Client: The target is a GNAT family acetyltransferase from Dielma fastidiosa: MQRFKMNDEINFDEVVDLYKMAGWQEYCKNLENLRFSFNNSQVKLAVYQDHHCVGFLRALTDYTSIFLIQDLLVHPLYQNRGIGSQLLAKIDEMYPRIRQKQLLCDAVMELKKFYEKNGYVEVGSYNMCSYIKLK

The starting nanobody, numbered sequentially, is: QVQLQESGGGLVQAGGSLRLSCAASGILISDYVLAWYRQTPGKQRERIAIIASSGRADYVDSVKGRFTISRDDAKNTMYLQMNSLIPEDTAVYYCNLFFNEFPRLIQFWGRGTQVTVSS

Consultant: All structures and binding outcomes here are predictions from modelled interfaces, not measurements.

Client: Is V33→E, in the binder's CDR1, an upgrade or a downgrade?

Consultant: A predicted downgrade. V33 grazes the target's K20, M21 and G23, and the variant has no reliable pose. A charge may be unwelcome beside the methionine.

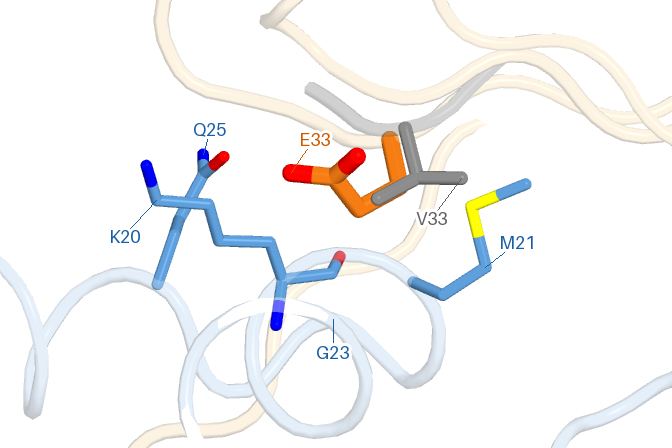
V33→E near target K20, M21 and G23, with the old side chain gray, the new orange and target residues blue. In every panel, a dashed line is a polar contact in that particular model; some don't hold up in repeat predictions, and the text doesn't count them.

Client: Any binding benefit from I50→P in CDR2?

Consultant: None; it's a predicted liability. I50 rests against the target's helical M21 and loop residues P76 and L77. The variant cannot be placed confidently; proline probably covers less of this hydrophobic patch and may distort the backbone.

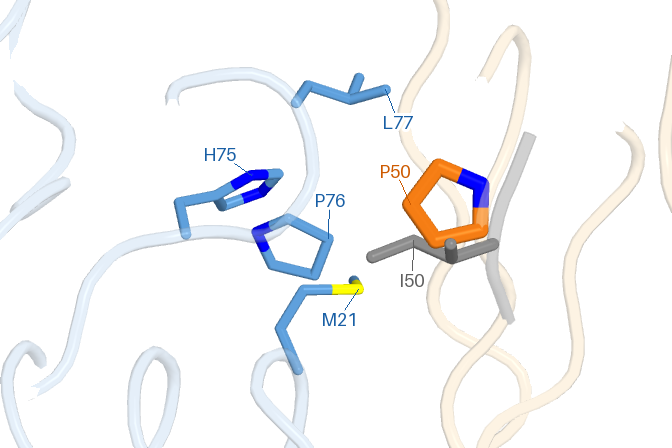
I50→P beside target M21, P76 and L77.

Client: Would A52→Y in CDR2 loosen the binder's grip?

Consultant: Yes, its predicted grip loosens. A52 only brushes target K20 and M21. Tyrosine may be too bulky there, though its pose is uncertain.

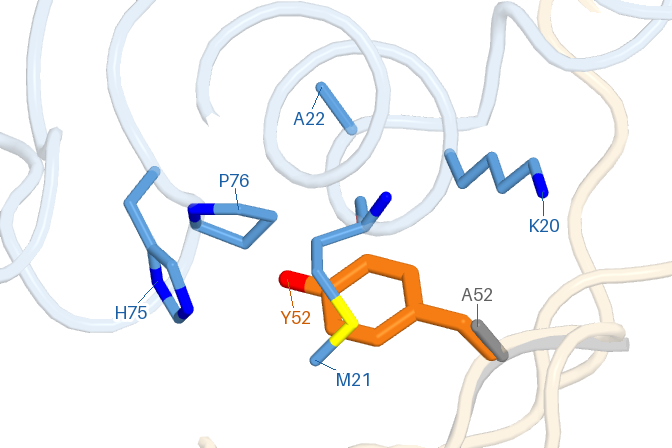
A52→Y, overlaid on the earlier pose, near target K20 and M21.

Client: Can R56→Y in CDR2, with F98→Q in CDR3, out-bind the incumbent?

Consultant: No, it is predicted to fall short, with no dependable pose. R56 forms a salt bridge with target D17, and F98 lies against target A22 and G23. Losing either the charge or the aromatic surface could be responsible.

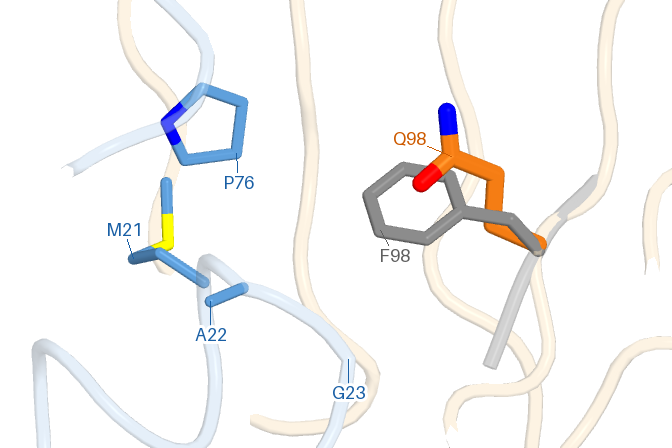
F98→Q, overlaid on the earlier pose, near target A22 and G23.

Client: Does Y32→V in CDR1 make the association less stable?

Consultant: No, the modelled association becomes more stable, and this candidate becomes the incumbent. Both residues merely skim target Q25, so the effect seems indirect. Binder A52 now meets target M21 and binder R104 meets target D106, while binder D58 and F102 lose contact with target M21 and L134, respectively.

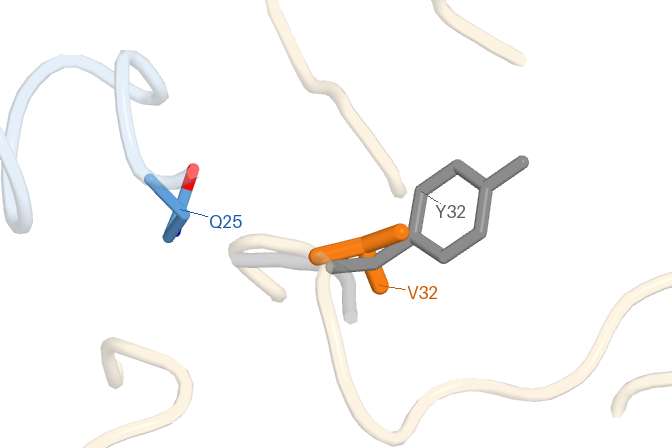
Y32→V beside target Q25.

Client: How would you categorise S53→L in CDR2, with F98→S?

Consultant: Strongly affinity-reducing, by prediction. S53 has little contact with target Q25, whereas F98 covers target A22 and G23. The pose is unresolved. Both polar replacements for F98 accompany losses, hinting that its ring matters, but neither comes alone.

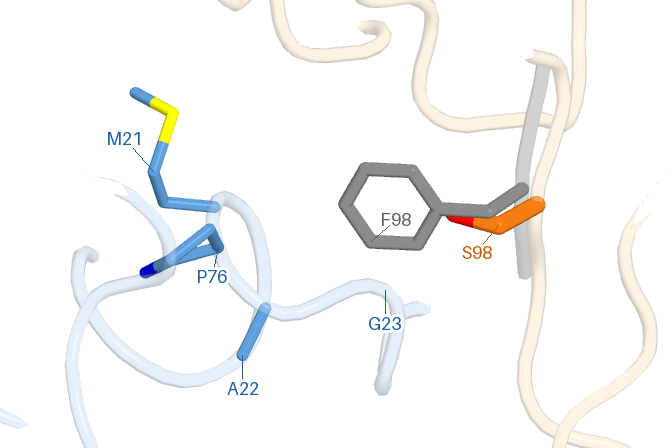
F98→S near target A22 and G23.

Client: Is D31→Y in CDR1, with R104→N in CDR3, an upgrade?

Consultant: A large predicted downgrade. In the incumbent, D31 makes a salt bridge to target K29, and R104 leans on target D106. No convincing pose emerges. Each change removes a complementary charge, so either might hurt.

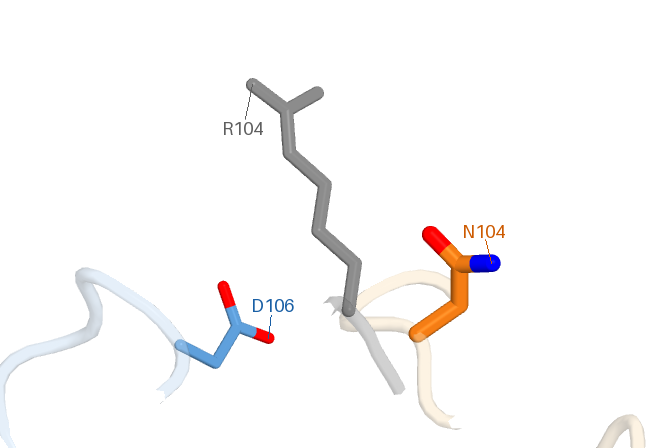
R104→N, overlaid on the earlier pose, near target D106.

Client: Any benefit from V32→S with R104→S?

Consultant: None; the pair is a predicted liability, without a trustworthy pose. V32 hardly reaches target Q25, so losing the arginine beside target D106 is a tempting explanation. But binder position 32 can matter despite scant contact, leaving the cause open.

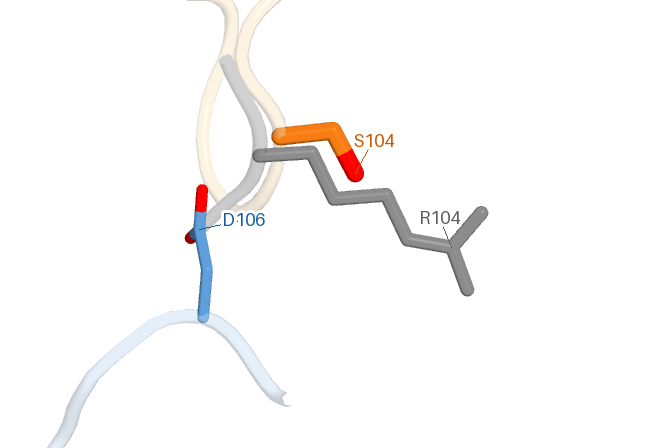
R104→S near target D106.

Client: Would D58→T in CDR2 cost the binder grip?

Consultant: Yes, the predicted grip loosens sharply. D58 sits against target H75 and hydrogen-bonds to it. The variant's placement is uncertain, but threonine's hydroxyl is probably a poor substitute for the carboxylate.

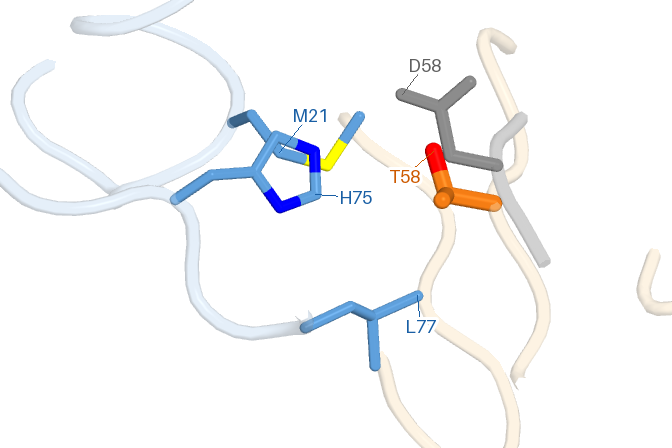
D58→T near target H75, M21 and L77.

Client: Can Y59→S in CDR2 out-bind the incumbent?

Consultant: No, the prediction is about a tie, so the incumbent stays. Either residue only grazes target L77, suggesting the ring contributes little. Binder A52, R56 and D58 add contacts with target K20, D17 and L77, respectively, without clear advantage.

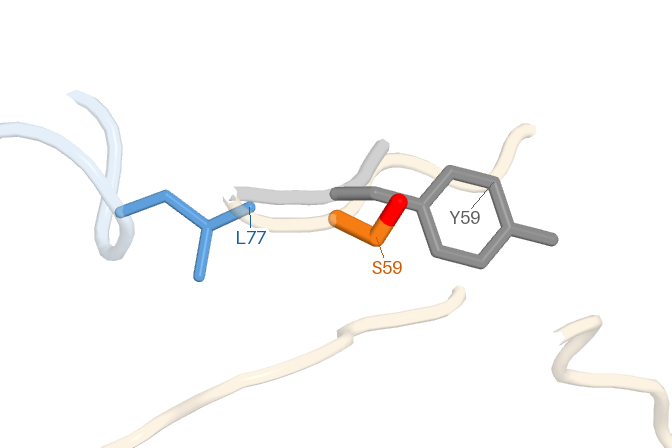
Y59→S beside target L77.

Client: Do N100→K and P103→F, both in CDR3, destabilise the association?

Consultant: No, it is predicted to be more stable, and both changes carry forward. K100 gives up asparagine's hydrogen bonds to the backbone of target A22 and G23, but keeps the backbone-to-backbone bond with G23, still lies on W24 and reaches Y27. Where P103 scarcely met target D106, F103 rests on target L104. Binder D58 also regains target M21, and binder F98 meets target P76. Broader nonpolar contact may explain the gain, though neither change can be credited separately.

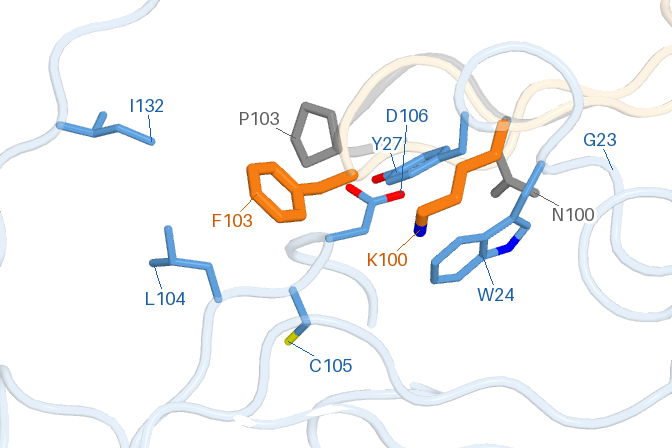
N100→K and P103→F near target G23, W24, Y27 and L104.

Client: Which category fits I50→L with F103→K?

Consultant: Strongly affinity-enhancing in the model, making this the incumbent. L50 keeps isoleucine's contacts with target M21, P76 and L77. K103 still lies against target L104 and adds a hydrogen bond to the backbone of Q70, in a target strand. Lysine suits both jobs, with a hydrocarbon stem and a hydrogen-donating tip. Binder F102 now settles against target L104, I132 and L134. The new contacts cluster in CDR3, but leucine's fit could also contribute.

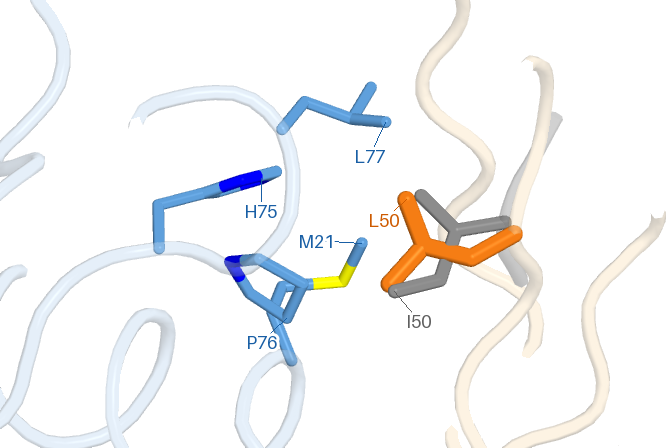
I50→L beside target M21, P76 and L77.

Client: Upgrade or downgrade for L50→Y with F98→D?

Consultant: A steep predicted downgrade, with no credible pose. Tyrosine may crowd the target's M21, P76 and L77, where leucine fits, while aspartate replaces the ring over target A22 and G23 with a charge. Either could be costly.

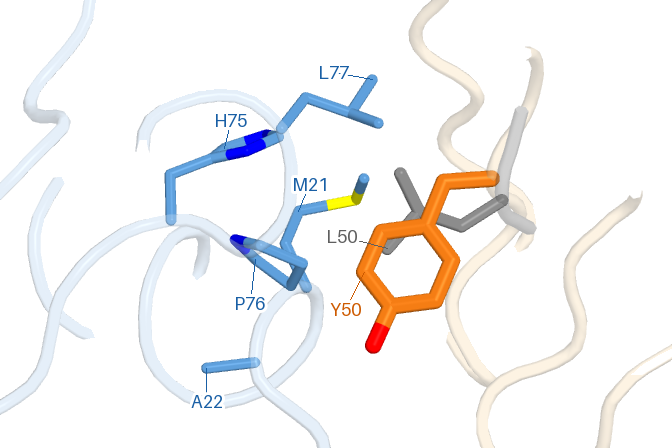
L50→Y near target M21, P76 and L77.

Client: Does L50→D with S53→H bring any benefit?

Consultant: None; it's a severe predicted liability. D50 still touches target M21 and L77 but loses P76. H53 makes no lasting contact, whereas serine brushed target Q25. Placing a carboxylate against a hydrophobic patch is the likelier problem, though histidine may share the blame.

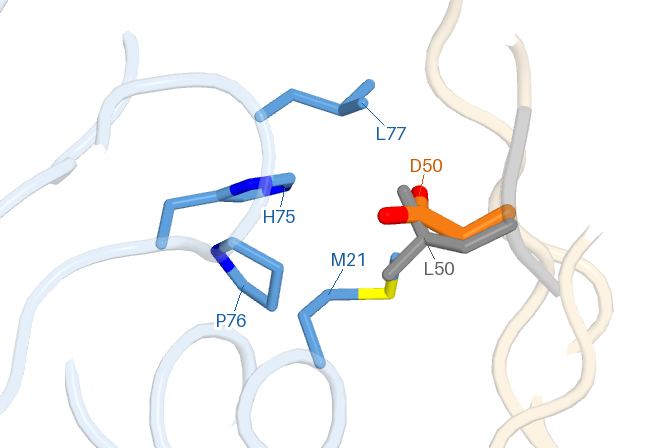
L50→D beside target M21, P76 and L77.

Client: Would K100→L weaken the grip?

Consultant: Yes, the predicted grip loosens, and the incumbent stays. Both residues make the backbone bond with target G23 and lie against target W24, so the contacts don't explain the loss.

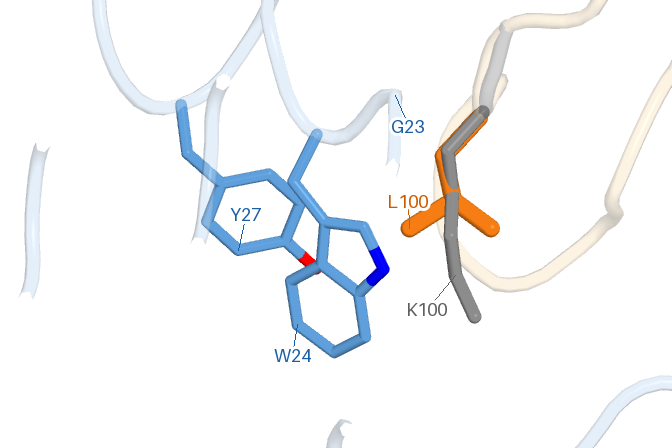
K100→L near target G23, W24 and Y27.

Client: Which design comes out best overall?

Consultant: The one carrying Y32→V, I50→L, N100→K and P103→K, the last by way of phenylalanine. It has a confidently modelled interface and is predicted to bind far better than the start: QVQLQESGGGLVQAGGSLRLSCAASGILISDVVLAWYRQTPGKQRERIALIASSGRADYVDSVKGRFTISRDDAKNTMYLQMNSLIPEDTAVYYCNLFFKEFKRLIQFWGRGTQVTVSS

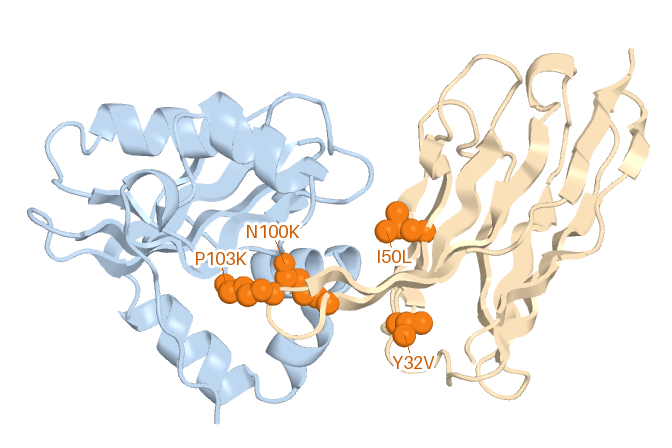
The final complex, target pale blue and binder pale orange, with side chains that differ from the start as orange spheres.

Client: What does this target want from a binder?

Consultant: The predictions favor a medium-sized aliphatic side chain at binder position 50, against target M21, P76 and L77, flanked by framework R47 on P76 and L77. They favor aspartate at 58 for target H75, and small nonpolar residues at 33 and 52. Valine beats tyrosine at 32.

In CDR3, they favor lysine over leucine at 100, beside target G23 and W24. The best design also has K103 reaching the backbone of target Q70, F102 against target L104, I132 and L134, and L105 bonding through its backbone to target D106. Keeping the binder's aromatic F98 and charged D31 and R104 looks prudent, though the evidence comes only from paired changes.

The predictions discourage proline at 50, glutamate at 33, tyrosine at 52 and threonine at 58, and, less directly, acidic or bulky residues at 50 and polar ones at 98.